The target is the site-specific recombinase XerD from Eubacteriales.

Target sequence: MTLRFKEDTNMNEPIISEILQDMLPVLDNSQLAKLKGVLEHKLWNAEIVYKTVEDSFDKSNEEFTELFISAKRVEGCSLKTLRYYLATINKMTNTVGKHITKITTEDLRKYLSDYHEENNCSKSNIDNIRRILSSFFSWLEDEDYILKR

Starting binder sequence: NAMLRFFKQLLRLNEAILEKLERARARAIAQLAAIQRSGDNSEDSRQRIQLLEAIIRIYKKYMRKIKKKIKGLRWIIAVLERAIARRRRRRRS

Structure prediction before any mutation:
């Protein structure tokens, strides 16, 4: 089990303070008090956090998939195999609709269950899909693109 | 290494937040000093001083929180960097 560091700090208070500070030269005290009250009221059930543009979302699902396919090509996989891998991973990411770094084991189990029911496919086909997805996520872990479980 | 990259990105974010808070606090202190130097003892000036003092307290509060996060992140990164260096030495031997 890997220790996780909590990353988000609610920045409502300092952001409200910066707004009031910036408006101080142009508003009188009555207007500043009203602005403070409006901001606190509108944000009472909101949470503003800063996120970096270089966060875990600096690569798209498509970019991660292309890196994996490139690695498999270097390993000598045939074009037919690479097309199957690409189609399999893209179908999963489009259906789950989450960034790869947020996809959970539960998401994958639900996807495979739904796929089996909706496509009336063989057990062998489901096993092939499972192996490809496991290979992809193991590769992401080995390349340190996602945290180990 | 994705874990090391993740923690370094988080460290850079928190360092940027700290710098932003430091600049905001410095501006608030300068605004406060300007009011005090003016010699204006009106109720309006007193209310602005109180507001700026409250704002400065908020910046100090969050600066402490962010500094604690930065300290923890630097420690985690150092541990990870040492582990990677040991692994590289074994591969070369």
């Amino acid at each position: 089990m890997t220790l996780r560091f909590k990353e988000d700090t609610n920045m409502n208070e300092p952001i409200i303070s910066e707004i009031l500070q910036d408006m101080l030269p142009v508003l009188d005290n009555s207007q500043l008090a009203k602005l403070k009250g409006v901001l606190e009221h509108k944000l009472w059930n909101a949470e503003i956090v800063y996120k970096t543009v270089e966060d875990s979302f600096d690569k798209s699902n498509e970019e991660f998939t292309e890196l994996f396919i490139s690695a498999k090509r270097v390993e000598g996989c045939s074009l037919k195999t690479l097309r199957y891998y690409l189609a399999t991973i893209n179908k999963m990411t489009n259906t789950v609709g989450k960034h790869i770094t947020k996809i959970t084991t539960e998401d994958l189990r639900k996807y495979l269950s739904d796929y089996h029911e909706e496509n009336n496919c063989s057990k062998s086909n489901i096993d092939n899909i499972r192996r490809i997805l496991s290979s992809f996520f193991s590769w992401l872990e080995d390349e340190d693109y996602i945290l180990k479980r | 290494n994705a874990m090391l990259r993740f923690f370094k990105q988080l460290l850079r974010l928190n360092e940027a937040i700290l710098e932003k808070l430091e600049r905001a606090r410095a501006r608030a202190i300068a605004q406060l000093a300007a009011i005090q130097r003016s010699g204006d003892n009106s109720e309006d000036s007193r209310q602005r001083i109180q507001l700026l003092e409250a704002i400065i307290r908020i910046y100090k509060k969050y600066m402490r929180k962010i500094k604690k996060k930065i300290k923890g992140l630097r420690w985690i990164i150092a541990v990870l960097e040492r582990a990677i260096a040991r692994r590289r030495r074994r591969r070369r031997s």

Every structure and every effect on binding described here comes from computation rather than experiment.

The first candidate, A2E/Y62R, changes the binder's Ala2, which has no steady contact, and Tyr62 in helix 2, which packs against the target's Thr9, Glu13 and Pro14 and hydrogen-bonds to Glu13. The predicted effect is negative, and no reliable binding mode emerges. Arginine could pair with Glu13 but probably cannot replace the ring's flat packing surface, although A2E may also contribute.

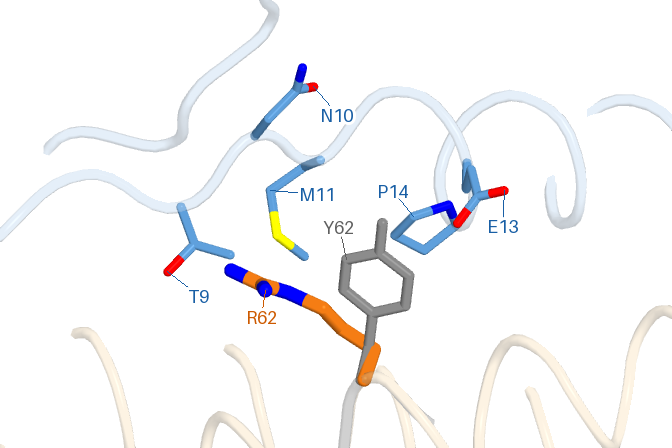
Y62R near target Thr9, Glu13 and Pro14, with the variant laid onto the earlier pose, the old side chain gray, the new one orange and target residues blue. Only one of the repeated predictions is pictured each time, with dashes for its possible hydrogen bonds; only those that persist from model to model count as bonds in the text.

R48M replaces a helix 2 arginine that lies against the target's Leu24 and hydrogen-bonds to Asn29 and the backbone of Leu24 and Leu27. This edit is predicted to be harmful, leaving the binder's placement uncertain. Methionine is long enough to pack but has no side-chain donors, which suggests that those hydrogen bonds anchor the helix.

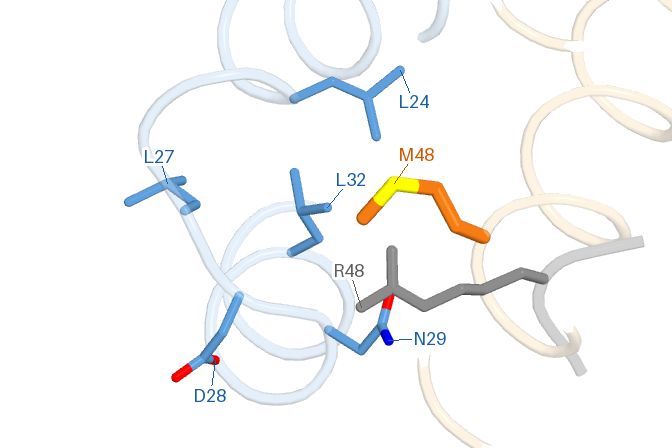
R48M beside target Leu24, Leu27 and Asn29.

N1S alters the binder's first residue, which has no lasting contact with the target. It is predicted to be harmless but no improvement, and is not retained. Serine rests against the target's Asp144, apparently too peripheral a contact to matter.

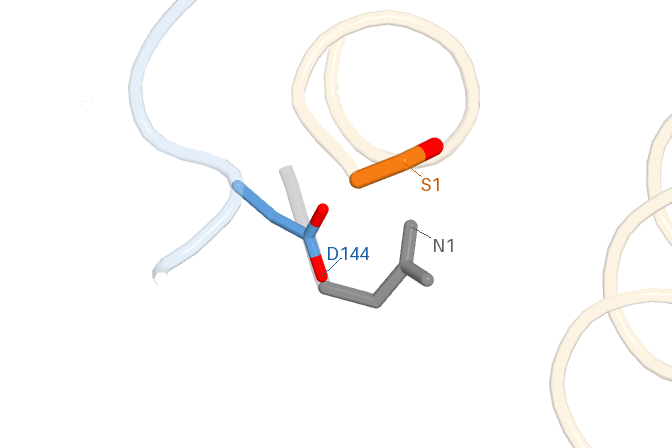
N1S beside target Asp144.

In N1S/R5P/Q9M/Y59N, the binder's Asn1 and Arg5 lack steady contacts, while Gln9 packs on the target's Glu54. Tyr59, in helix 2, lies against the target's Ser17 and Glu18 and hydrogen-bonds to Gln21 and the Glu18 backbone. The predicted effect is negative. The binder shifts, Met9 meets the target's Val53, and Asn59 holds no contact. Losing the ring is a plausible cause, as is placing proline in helix 1.

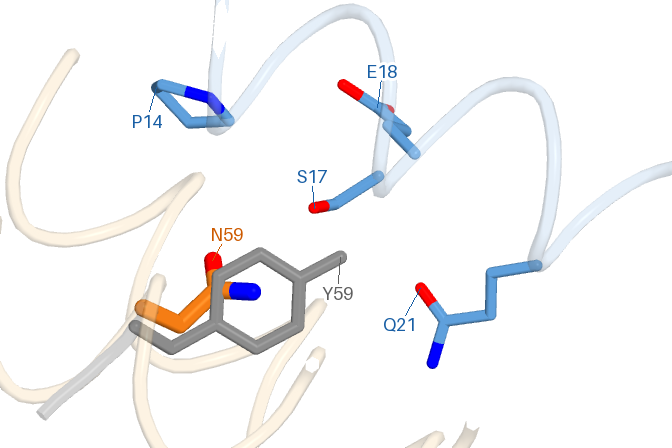
Y59N with target Ser17, Glu18 and Gln21.

Q9Y/Y59F/K61R/K69H revisits the binder's Gln9 and Tyr59 and changes two helix 2 lysines. Lys61 forms a salt bridge with the target's Glu13, and Lys69 packs on its Phe5 and hydrogen-bonds to its Thr9. The combination is predicted to be harmful, and yields no dependable pose. Phenylalanine lacks a hydroxyl and histidine lacks lysine's reach, but their effects cannot be separated from the other edits.

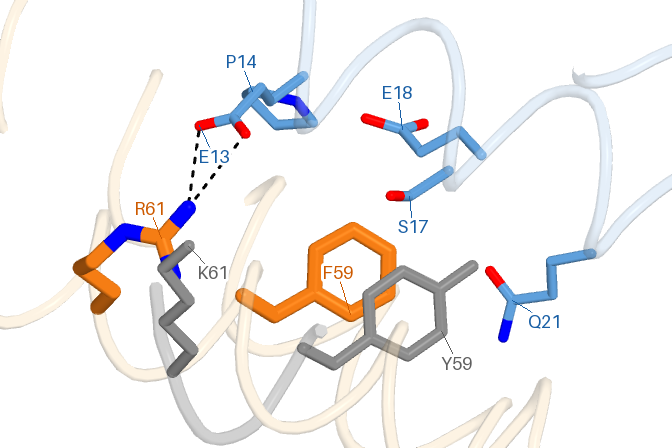
Y59F and K61R near target Glu13, Ser17, Glu18 and Gln21.

Q31V/Q47N shortens two binder glutamines: Gln31 in helix 1, hydrogen-bonded to the target's Gln21, and Gln47 in helix 2, hydrogen-bonded to its Asn29. Here the predicted effect is negative, with the arrangement of the complex unresolved. Either shorter side chain may fall short of its partner, and both residues favor helices less than glutamine does.

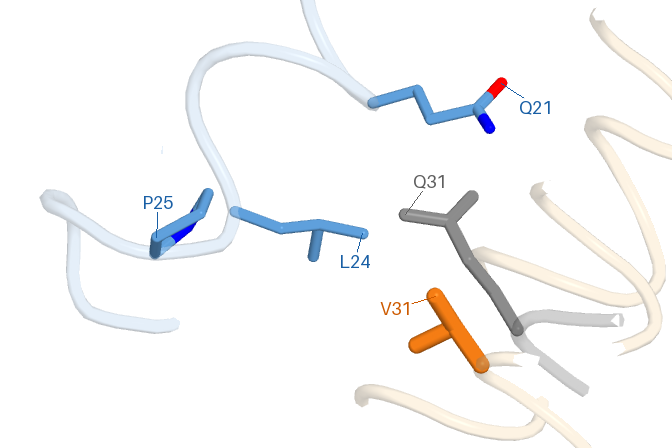
Q31V near target Gln21, Leu24 and Pro25.

I66L changes a helix 2 residue that only grazes the target's Thr9. The predicted effect is neutral, so the starting sequence remains the best design so far. Leucine makes no steady contact, and small gains and losses around the target's Phe5 and Glu7 appear to cancel.

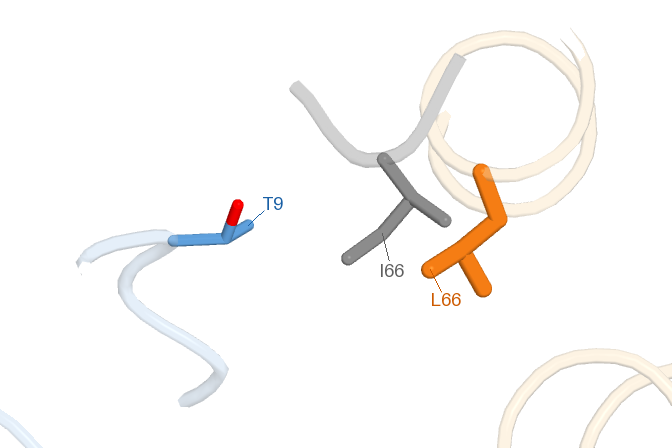
I66L beside target Thr9.

A24W enlarges a helix 1 alanine whose only contact is a hydrogen bond from its backbone to the target's Gln21. The edit is predicted to be helpful, and this becomes the best design so far. Tryptophan keeps that bond and packs against the target's Pro14 and Glu18, whose salt bridge passes from the binder's Lys20 to its Arg27. The broad ring probably covers surface that alanine left exposed.

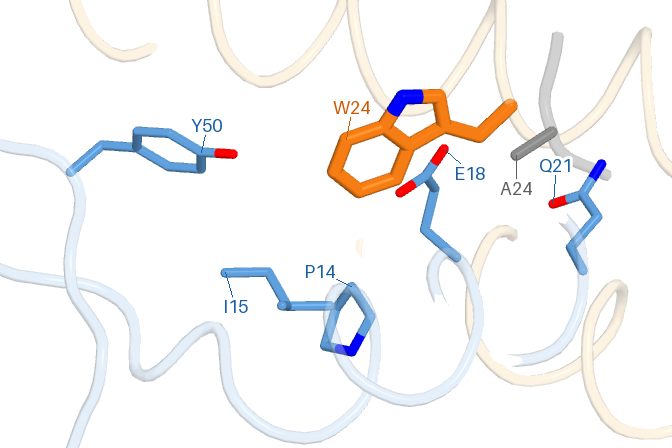
A24W with target Pro14, Glu18 and Gln21.

L51V/I58R edits helix 2, where Leu51 lightly touches the target's Leu20, Leu24 and Leu32, and Ile58 packs on its Glu13 and Pro14. The predicted effect is strongly negative. Val51 brushes only Leu24, while Arg58 gains a salt bridge to Glu13 but loses Pro14. The new charge pair seemingly cannot repay the nonpolar packing given up at the two positions.

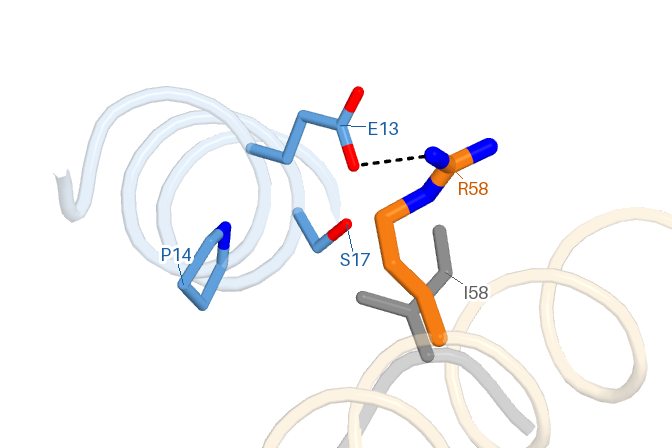
I58R with target Glu13, Pro14 and Ser17.

F7Y/K8R makes conservative changes to two helix 1 residues, neither in steady contact with the target in the best design so far. The predicted effect is positive, and both edits are carried forward. Neither new side chain gains a lasting contact, and the binder's Gln9 loses a hydrogen bond to the target's Glu54, so the contacts do not explain the gain.

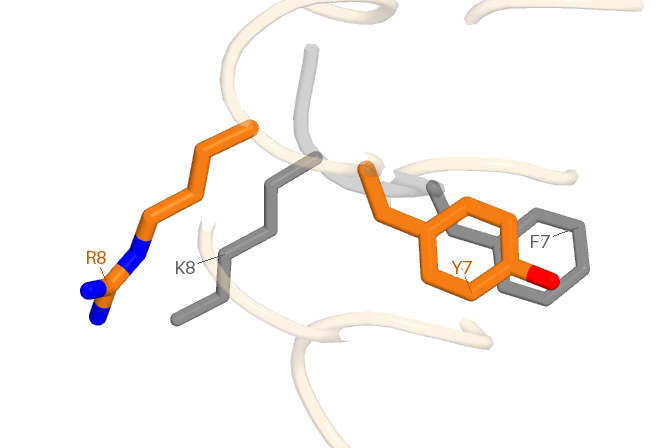
F7Y and K8R, with no target residue near enough to draw.

L10H/L21Y/Q31M/I84V changes three contacts in helix 1: Leu10 packs on the target's Glu7, Leu21 packs on its Pro14, and Gln31 hydrogen-bonds to its Gln21. The binder's Ile84 has no steady partner. Together the edits are predicted to be helpful, and all join the best design so far. His10 adds packing on the target's Phe5. Tyr21 spreads over the target's Met11, Pro14 and Glu18 and hydrogen-bonds to Glu18 and Tyr50, while Met31 trades hydrogen bonds for packing on Gln21, Leu24 and Pro25. Broader coverage is the likely benefit, though no single edit can be credited.

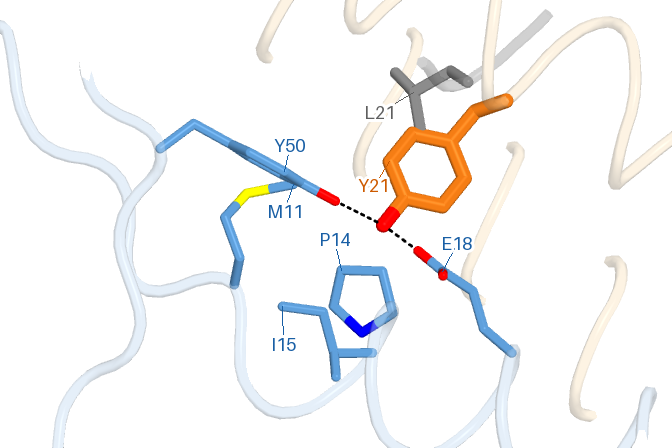
L21Y among target Met11, Pro14, Glu18 and Tyr50.

N1S/K67R alters the binder's Asn1, now just touching the target's Asp144, and Lys67, a helix 2 residue without a steady contact. The pair is predicted to be harmless, but offers no gain and is dropped. Ser1 again packs on Asp144 and Arg67 finds no partner, consistent with both lying outside the main interface.

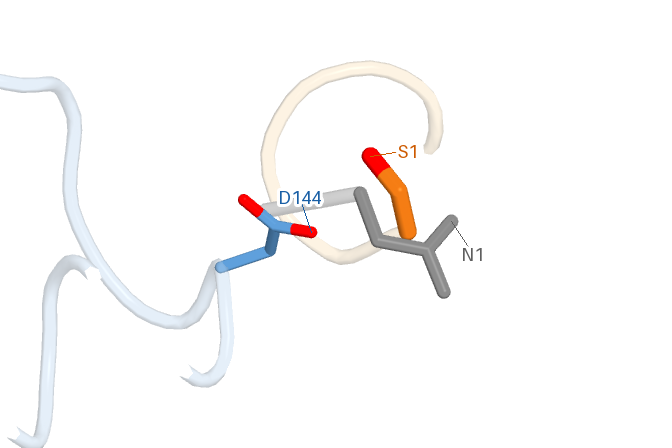
N1S beside target Asp144, with the old binder laid onto the new pose.

R48K/K69L edits the binder's Arg48, bonded to the target's Asn29 and the Leu24 and Leu27 backbone, and Lys69, which packs on the target's Phe5 and bonds to Thr9 and the Glu7 backbone. This candidate is predicted to be very harmful. The pose moves, and Lys48 keeps the backbone bonds but loses the one to Asn29. Leu69 packs on the target's Phe5 and Asp8 without hydrogen bonding. Weaker polar anchoring at either site could be responsible.

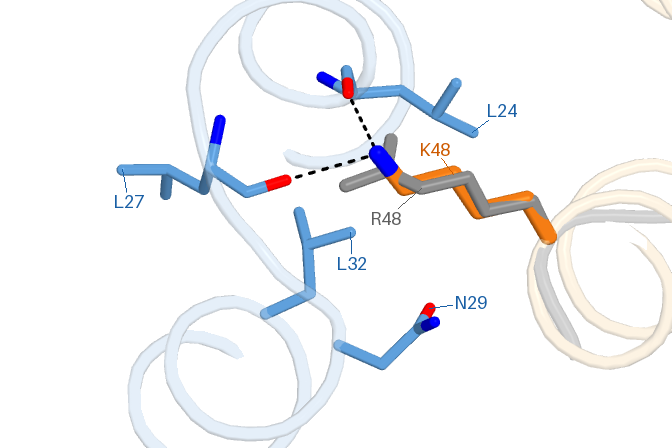
R48K near target Leu24, Leu27 and Asn29, with the old binder laid onto the new pose.

L13F/A28P acts on helix 1, where Leu13 packs against the target's Tyr50, Lys51 and Thr52, and Ala28 sits at the edge of its Gln21. The predicted effect is sharply negative. The binder is displaced, with Phe13 meeting the target's Val53 instead and Pro28 resting on Gln21. The ring may fit poorly in leucine's place, and proline may distort the helix.

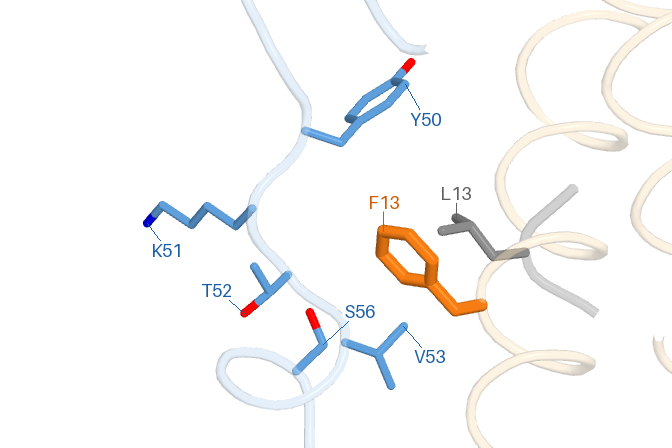
L13F near target Tyr50, Lys51, Thr52 and Val53.

A28Q changes that same binder alanine, next to the target's Gln21, on its own. It is predicted to be highly harmful. Gln28 packs on Gln21, but farther along helix 1, His10 loses the target's Phe5 and Glu7, and Leu13 loses its Tyr50. Together with the proline result, this suggests that the helix seats best with a small, helix-favoring residue here.

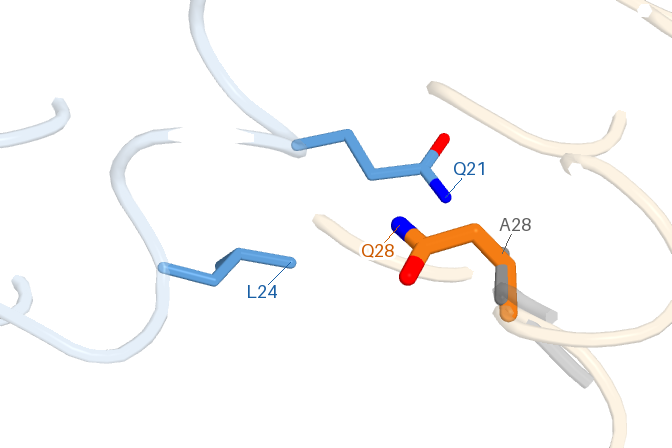
A28Q beside target Gln21 and Leu24.

K20R/W24S changes two helix 1 residues. Lys20 forms a salt bridge with the target's Glu18 and hydrogen-bonds to its Tyr50, while Trp24 now covers its Glu18, Gln21 and Asp22. The predicted effect is negative. Arg20 keeps the salt bridge but only packs on Tyr50, and Ser24 hydrogen-bonds to Glu18 without the ring's packing. Lost bulk at position 24 would fit the earlier gain from tryptophan, though K20R may share responsibility.

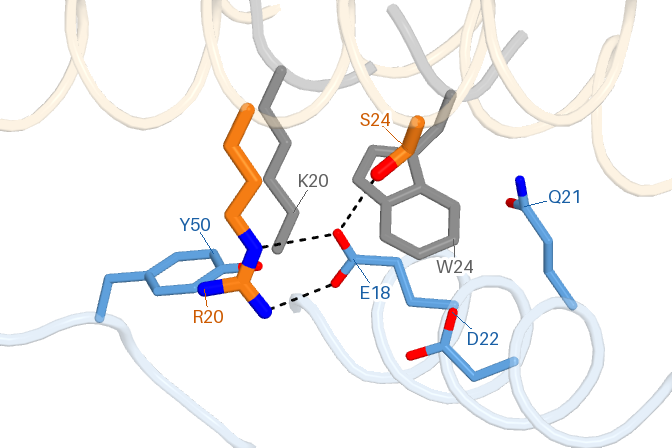
K20R and W24S with target Glu18, Gln21, Asp22 and Tyr50.

The best design overall carries F7Y/K8R/L10H/L21Y/A24W/Q31M/I84V. Its interface is modelled with confidence, and it is predicted to bind far better than the starting design.

Final binder sequence: NAMLRFYRQHLRLNEAILEKYERWRARAIAMLAAIQRSGDNSEDSRQRIQLLEAIIRIYKKYMRKIKKKIKGLRWIIAVLERAVARRRRRRRS

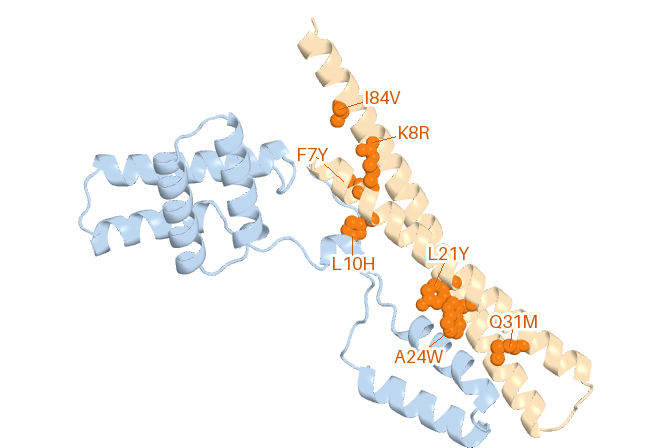
The final complex, with the target pale blue, the binder pale orange and side chains that differ from the start as orange spheres.

The predictions favor a binder whose helix 1 lays large side chains along the target's helix from Pro14 to Pro25. The clearest case is tryptophan at binder position 24, with tyrosine at 21 and methionine at 31 supported as part of a group. On the same binder helix, the favored design keeps a small alanine at 28, Leu13 and Lys20 against the target's Tyr50, and Tyr7 and His10 against its Phe5.

On helix 2, the predictions favor keeping Arg48 to bond with the target's Asn29 and the nearby backbone. Combined edits also suggest preserving nonpolar Leu51 and Ile58, tyrosines at 59 and 62 that both pack and hydrogen-bond, and the long polar side chains of Gln47, Lys61 and Lys69. They argue against removing those hydrogen-bond donors, exchanging nonpolar packing for an extra salt bridge, enlarging position 28 or putting proline into helix 1.